# Recognition of an ArsR-type helix-turn-helix protein by a nanobody

The target is an HTH arsR-type domain-containing protein, from a family of helix-turn-helix transcription regulators. The site combines helical surfaces with adjoining loops, exposing both nonpolar side chains and backbone groups available for hydrogen bonding.

Target sequence, possibly a single domain: MDLLEIFKALSNPTRLQILKGLKDPAKNFPPQDEGDVHTVGVCVSSIQEGIGLSQSTVSGYLATLQRVGLVEVRRIGQWTYYKRNEATISALAEIIGKDL

Starting nanobody: EVQLVESGGGLVQPGRSLTLSCAASGFTFSPNYMGWYRQAPGKQRELVAAINSAGIRYADSVKGRFTISRDNAKNSIYLQMNSLRPEDTALYYCAAQQMTSDGFKLYWGQGTQVTVSS

Folding the sequences together gives this model.
């Protein structure tokens, strides 16, 4: 776990709010036509629709979160899905409480 | 408190028109995403039309018949439904999504019933 890179990834309001929204994706994001949010995660187009920023900007935010392991990515056909990495977030919480 | 209140539903004959309205209140600022969804008995809730700063999206089944519009001064969205069919019978919901300090939140109205039958 690269702690400094995780903190850098979290130091953006929109990335933080995306991650928070993914705690309950069925409640927090519009229904998606493809893929079950509990099984595969939230489709990039659904996240983009809510934010109203360009697809390249939203994809960049998601790539930053994925690079540090805060979210998992899954590709099924032409669709890309993201969900929280609960193992990483639990490990982060332990490190903050024990080593910092 | 965030509230979405739909109105304009009713019983109409096939081929007729209805206009649905959704009044939004309690938002700190106008939500970027708003939309209309519908749910028929025994079916999943489905998108009808959505609007955000990037544009408008329609379900294929309603393209050319339904029109979504937005009035930011009244914090309202509308759905003009023309050439109504029995298959359009459903409970129609207004939805809005806003970024909050607790993340992205999606809010729903209680719905307004549209019934298309002879």
């Amino acid at each position: 776990m690269d702690l400094l890179e995780i903190f850098k990834a979290l130091s953006n309001p929109t990335r933080l709010q995306i991650l928070k929204g993914l705690k309950d994706p069925a409640k927090n994001f519009p229904p998606q036509d493809e893929g079950d949010v509990h099984t595969v995660g939230v489709c990039v187009s659904s996240i983009q629709e809510g934010i109203g920023l360009s697809q390249s900007t939203v994809s960049g935010y998601l790539a930053t979160l994925q690079r540090v392991g805060l979210v998992e990515v899954r590709r099924i056909g032409q669709w890309t899905y993201y969900k929280r990495n609960e193992a990483t977030i639990s490990a982060l919480a332990e490190i903050i409480g024990k080593d910092l | 408190e965030v509230q979405l209140v739909e109105s304009g539903g009713g019983l109409v004959q096939p081929g007729r028109s209805l206009t649905l309205s959704c009044a939004a209140s309690g938002f700190t600022f106008s939500p970027n995403y708003m939309g209309w969804y519908r749910q028929a008995p025994g079916k999943q809730r489905e998108l009808v039309a959505a609007i955000n700063s990037a544009g408008i999206r329609y379900a294929d089944s309603v393209k050319g018949r339904f029109t979504i519009s937005r009035d930011n001064a009244k914090n309202s969205i509308y759905l003009q439904m023309n050439s109504l069919r029995p298959e359009d019978t459903a409970l129609y919901y207004c939805a809005a999504q806003q970024m909050t300090s607790d993340g992205f939140k999606l809010y729903w109205g209680q719905g307004t019933q549209v019934t298309v039958s002879s």

Numbering is sequential along each chain and follows no antibody scheme. All structures and changes in binding described here are predictions, not measurements.

In the starting model, binder loop CDR3 lies against target Gln17, Asn28, Phe29 and Ile51. CDR1 and CDR2 meet target Glu49, while framework residues Tyr37 and Trp108 cover target Pro31. Each design makes replacements in the running best, initially the starting nanobody.

## CDR3 and the helix bearing target Gln17

Our calculations indicate that p.Phe104Arg disfavors complex formation with the target. Binder Phe104 rests against target Gln17, Ile18, Phe29 and Ile51. The variant cannot be placed reliably, but a charged side chain presumably suits this largely nonpolar patch poorly.

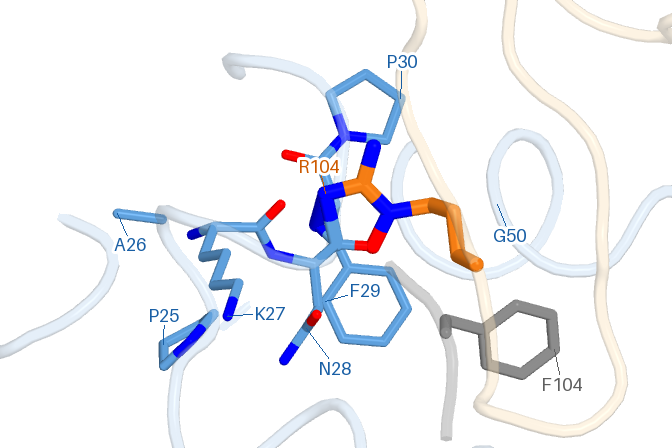
Replacement p.Phe104Arg near target Asn28, Phe29 and Pro30, with the old side chain gray, the new one orange and target residues blue. These views use one predicted model apiece and draw its polar contacts as dashes; the text counts only contacts that most of the models share.

One would expect the p.Gly103Ser variant to bind more weakly than the running best. The backbone of binder Gly103 hydrogen bonds to target Gln17. Serine may crowd this turn or restrict its shape, although the new geometry is uncertain.

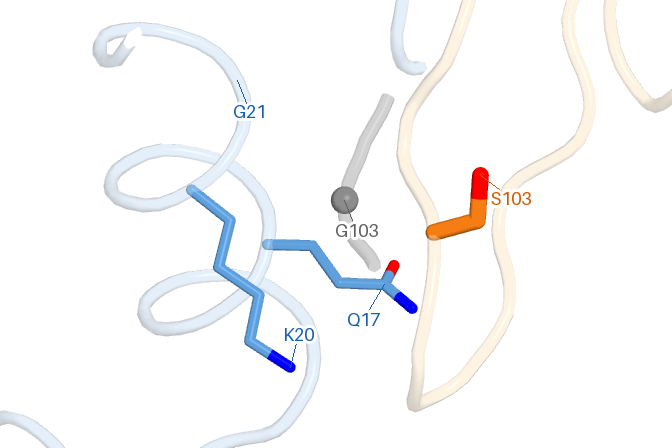
Replacement p.Gly103Ser beside target Gln17, Lys20 and Gly21.

Carrying p.Asp102His and p.Leu106Tyr, the binder is impaired in predicted binding. Binder Asp102 only grazes target Gln17 and Lys20, whereas Leu106 leans on target Asn28. Without a dependable model, the lost charge and the added bulk remain equally possible causes.

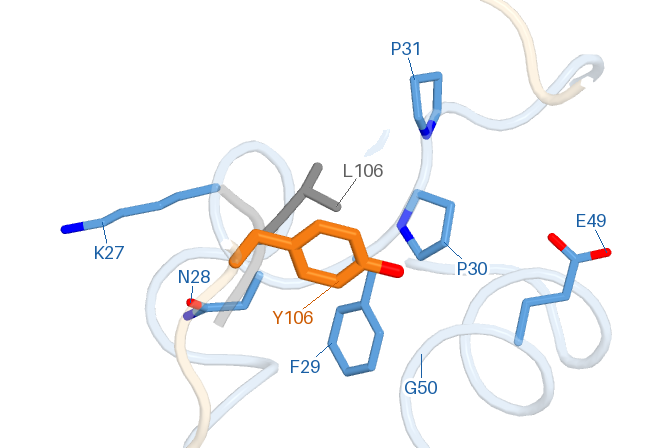
Replacement p.Leu106Tyr with target Lys27 through Pro31.

The calculations indicate that p.Phe104Thr disfavors association. No clear arrangement emerges, but small, polar threonine is probably a poor substitute for a phenyl ring against target Ile18, Phe29 and Ile51.

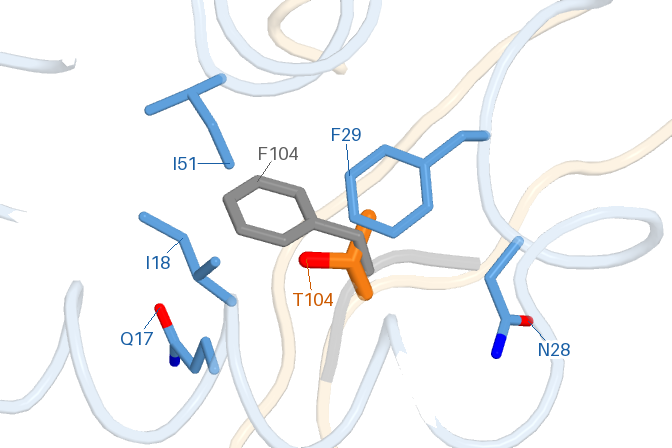
Replacement p.Phe104Thr among target Gln17, Ile18, Phe29 and Ile51.

## Around target Asn28, Pro30 and Glu49

The variant with p.Tyr33Arg and p.Leu106Ser is expected to bind more weakly than the running best. Binder Tyr33 covers target Pro30 and Glu49, and Leu106 meets target Asn28. Arginine could in principle pair with the glutamate, but no trustworthy structure supports this, and both replacements surrender packing surface.

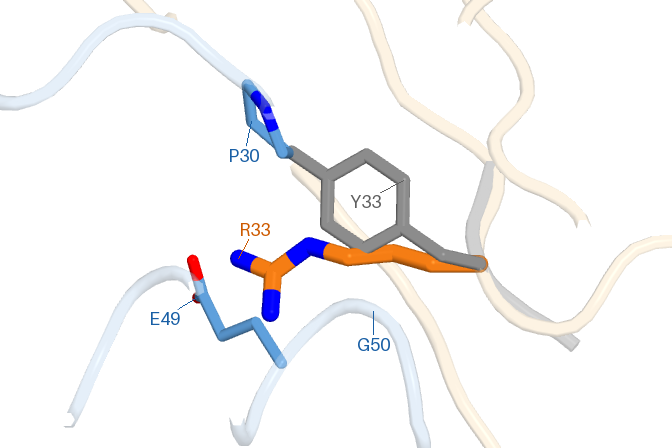
Replacement p.Tyr33Arg, superimposed on the earlier design's pose, with target Pro30, Glu49 and Gly50.

With p.Gln97Ser, p.Lys105Gln and p.Leu106Phe, modelled binding is impaired. Binder Gln97 hydrogen bonds to the backbone of target Asn28, a residue that binder Leu106 touches and Lys105 merely brushes. Serine may be too short for that bond, though the complex is poorly defined and the three effects cannot be separated.

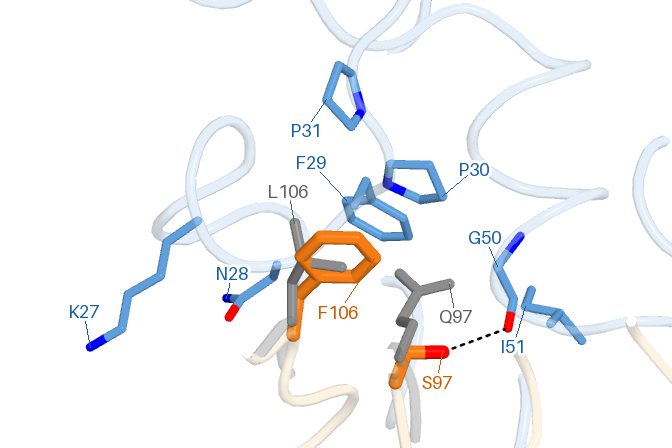
Replacements p.Gln97Ser and p.Leu106Phe near target Asn28, Pro30 and Gly50.

Our calculations indicate that p.Arg57Ile together with p.Gly103Asp disfavors complex formation. Isoleucine cannot reproduce the salt bridge from binder Arg57 to target Glu49, and aspartate adds bulk and charge where glycine approaches target Gln17. Either could matter, and the variant's position remains unsettled.

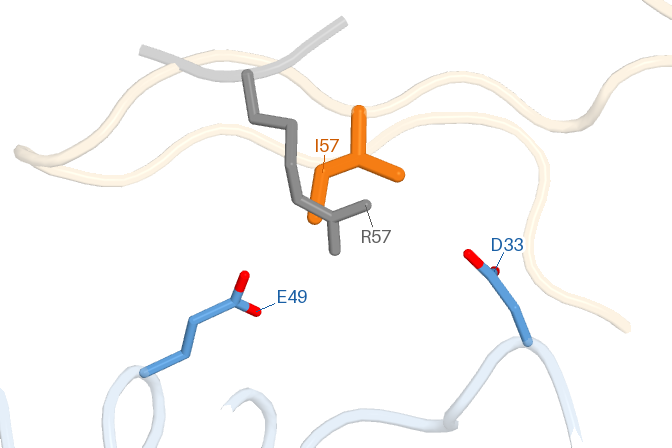
Replacement p.Arg57Ile with target Asp33 and Glu49.

One would expect weaker binding from the design combining p.Asn32Asp, p.Asn52Arg and p.Leu106Arg. Binder Asn32 skims target Glu49 through Gly52, Asn52 bonds to the backbone of target Glu49, and Leu106 abuts target Asn28. Long, charged arginines may fit these close contacts badly, but no reliable model shows how.

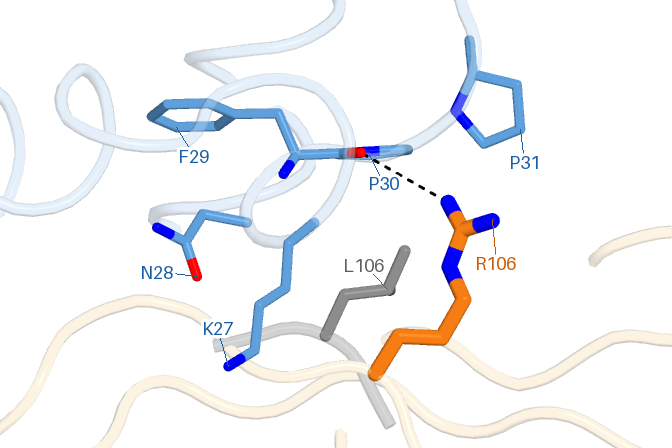
Replacement p.Leu106Arg alongside target Lys27 through Pro31.

Carrying p.Asn32His, p.Met99Tyr and p.Asp102Tyr, the binder is predicted to be impaired relative to the running best. Of the original residues, only binder Met99 makes substantial contact, with target Gln17. The new rings might crowd the interface, although their placement is unresolved. The starting nanobody remains the running best.

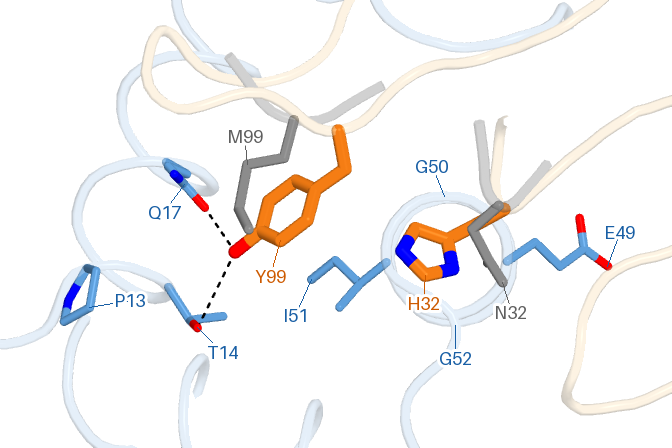
Replacements p.Asn32His and p.Met99Tyr near target Thr14, Gln17 and Ile51.

## The surface around target Gly50 and Ile51

Our calculations indicate that p.Met99Ala with p.Phe104Val strongly favors complex formation, and this design becomes the running best. Where methionine lies against target Gln17, binder Ala99 instead touches target Ile51 and forms a backbone-to-backbone hydrogen bond with target Gly50. Binder Val104 makes a similar bond with target Gln17 and contacts target Phe29, Gly50 and Ile51, giving up Ile18.

Binder Gln97 also gains a bond to the target Gly50 backbone, while binder Asn52 and Ser53 lose their bonds to the target. The smaller nonpolar side chains plausibly let the CDR3 backbone approach more closely, but neither replacement can be credited alone.

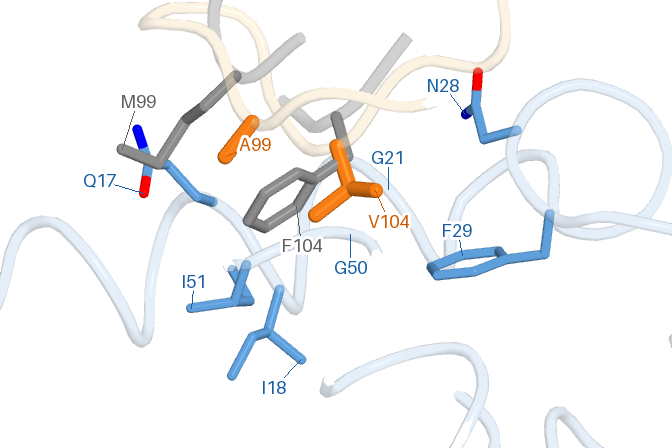
Replacements p.Met99Ala and p.Phe104Val among target Gln17, Phe29, Gly50 and Ile51.

The p.Tyr33Pro variant is expected to bind far more weakly than the new running best. Proline keeps the contact with target Glu49 but loses target Pro30, and the bond between binder Ala99 and target Gly50 disappears. The aromatic ring thus seems to help seat CDR3 as well.

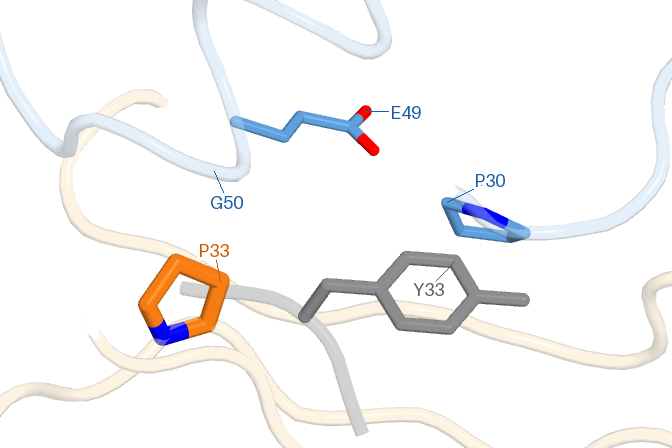
Replacement p.Tyr33Pro with target Pro30, Glu49 and Gly50.

Carrying p.Gln97Phe, the binder is greatly impaired in computed binding. Binder Gln97 hydrogen bonds to the backbones of target Asn28 and Gly50. A phenyl ring can form neither bond and may be too bulky here, though the variant has no well-defined binding mode.

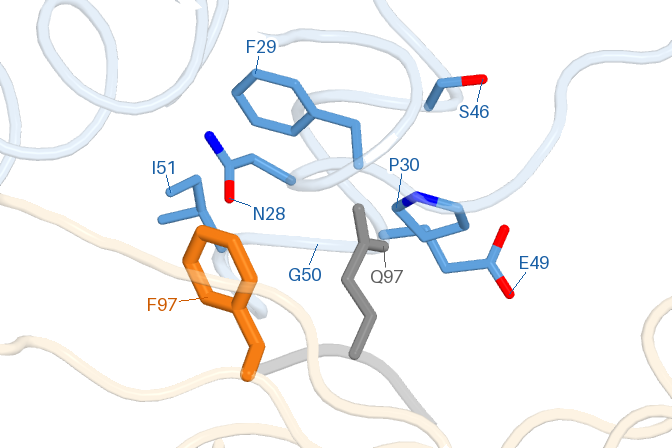
Replacement p.Gln97Phe near target Asn28, Glu49 and Gly50.

By our calculations, p.Val104Ile with p.Leu106Val strongly disfavors association. Binder Val104 fits against target Phe29, Gly50 and Ile51, while Leu106 now spans target Asn28 through Pro30. Lengthening one side chain and shortening the other may spoil a close fit despite the conserved chemistry; the structure is too uncertain to tell.

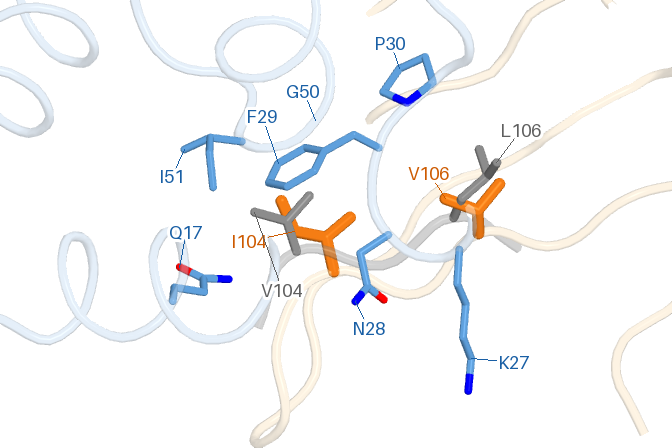
Replacements p.Val104Ile and p.Leu106Val with target Asn28, Phe29, Pro30 and Ile51.

## The loop at target Leu53 and the neighboring core

One would expect the p.Ser53Tyr variant to bind more weakly than the running best. Binder Ser53 has no persistent contact at this stage, whereas tyrosine lies on target Gly52 and Leu53 and hydrogen bonds to the backbones of target Leu53 and Ser54. These added contacts do not explain the outcome.

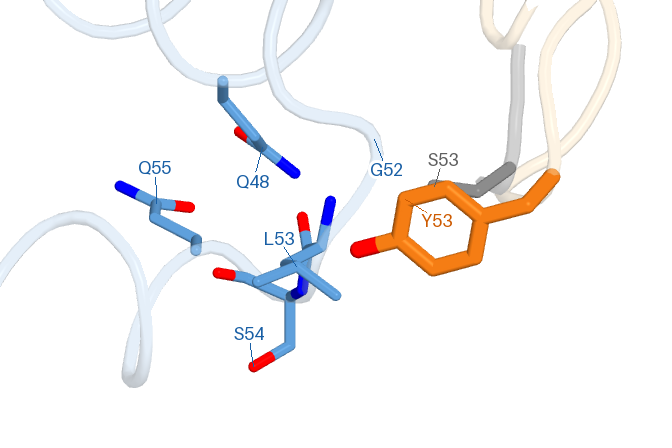
Replacement p.Ser53Tyr near target Gly52, Leu53 and Ser54, with the old binder superimposed on the new pose.

Carrying p.Ser53Ala, p.Gln97Thr and p.Ala99Met, the binder is improved in predicted binding and becomes the running best. Binder Ala53 just reaches target Gly52. Binder Thr97 retains the packing and hydrogen bond at target Gly50, but not the bond to target Asn28. The restored Met99 contacts target Gln17 and Ile51, without alanine's backbone bond.

Elsewhere, binder Asn32 gains contact with target Ile51 and binder Tyr33 with target Gly50, as Val104 loses both. Binder Asn52 again bonds to the target Glu49 backbone. No single replacement can claim the gain, but alanine at position 99 is evidently dispensable.

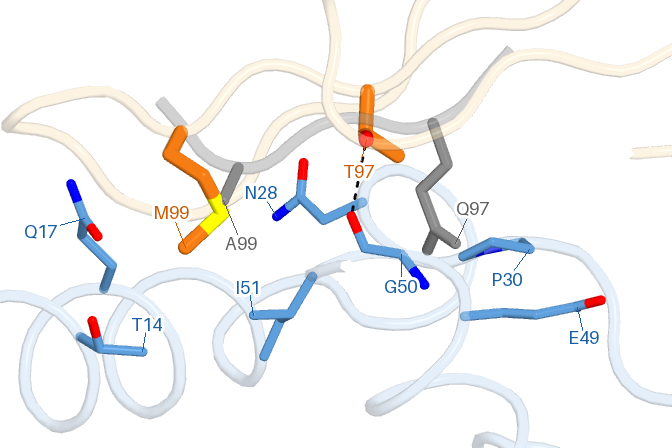
Replacements p.Gln97Thr and p.Ala99Met among target Gln17, Asn28, Gly50 and Ile51.

Our calculations indicate that p.Tyr33Phe with p.Val104Thr disfavors complex formation. Binder Phe33 keeps target Pro30 and Glu49 but loses Gly50. Binder Thr104 still bonds through its backbone to target Gln17, yet packs against target Ile51 in place of Gln17 and Phe29. Removing one hydroxyl, or introducing another beside a nonpolar patch, could account for the loss.

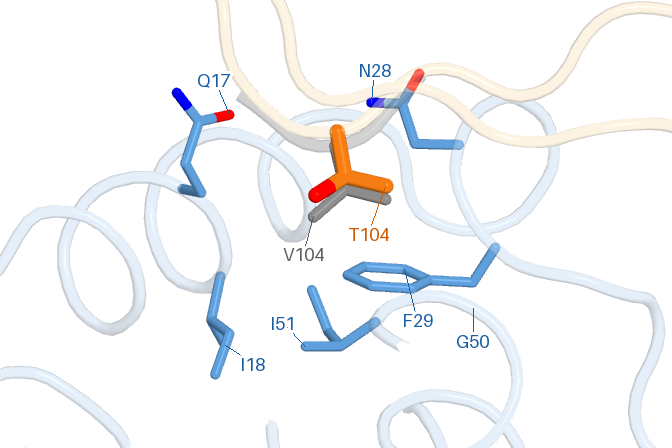
Replacement p.Val104Thr with target Gln17, Phe29 and Ile51.

One would expect the p.Ala54Val variant to bind more tightly than the running best, and it is carried forward. Binder Ala54 has no stable partner, whereas valine reaches target Leu53. Its extra methyl groups probably bury nonpolar surface at the edge of the site.

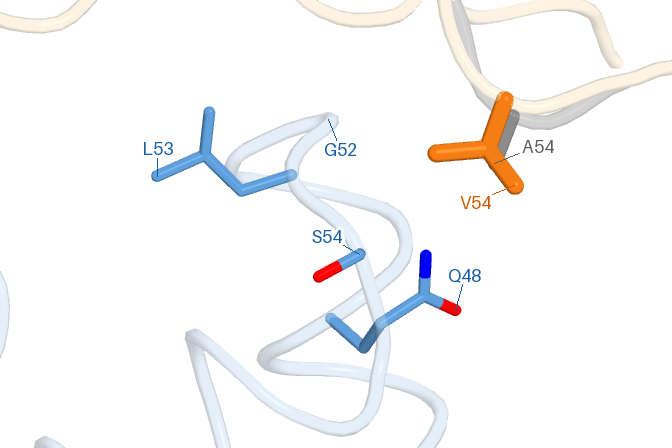
Replacement p.Ala54Val near target Gln48, Gly52, Leu53 and Ser54.

## The interface as a whole

The best design overall carries p.Ser53Ala, p.Ala54Val, p.Gln97Thr and p.Phe104Val. It is predicted to bind far better than the starting nanobody, and its interface is modelled with moderate confidence.

Final sequence: EVQLVESGGGLVQPGRSLTLSCAASGFTFSPNYMGWYRQAPGKQRELVAAINAVGIRYADSVKGRFTISRDNAKNSIYLQMNSLRPEDTALYYCAATQMTSDGVKLYWGQGTQVTVSS

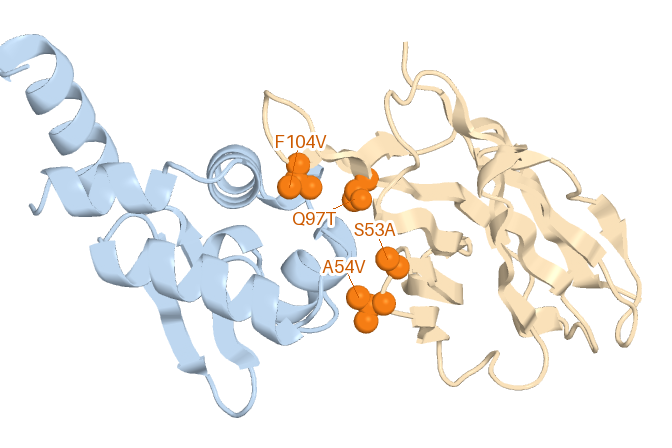
The whole final complex, with the target pale blue, the binder pale orange and side chains that differ from the start as orange spheres.

The predictions favor a binder that hydrogen bonds to the exposed target backbone and covers nearby nonpolar groups with closely fitting side chains. In CDR3, this means compact, nonpolar Val104 against target Gln17 and Phe29, hydrogen-bonding Thr97 at target Gly50, and flexible Met99 over target Gln17 and Ile51, with alanine also accommodated at 99. In CDR2, they favor a small residue at 53 and a nonpolar valine at 54, facing target Leu53.

The favored design also keeps binder Tyr33 on target Pro30, binder Leu106 on target Asn28, and the framework aromatics on target Pro31. Binder Asn52 bonds to the target Glu49 backbone, and binder Arg57 pairs with target Asp33 and Glu49.

The predictions argue against arginine or threonine at binder position 104, serine at 103, proline at 33, phenylalanine at 97 and tyrosine at 53. Every design replacing binder Leu106 also fares worse, although each carries other replacements, so keeping that leucine is a precaution and not an established requirement.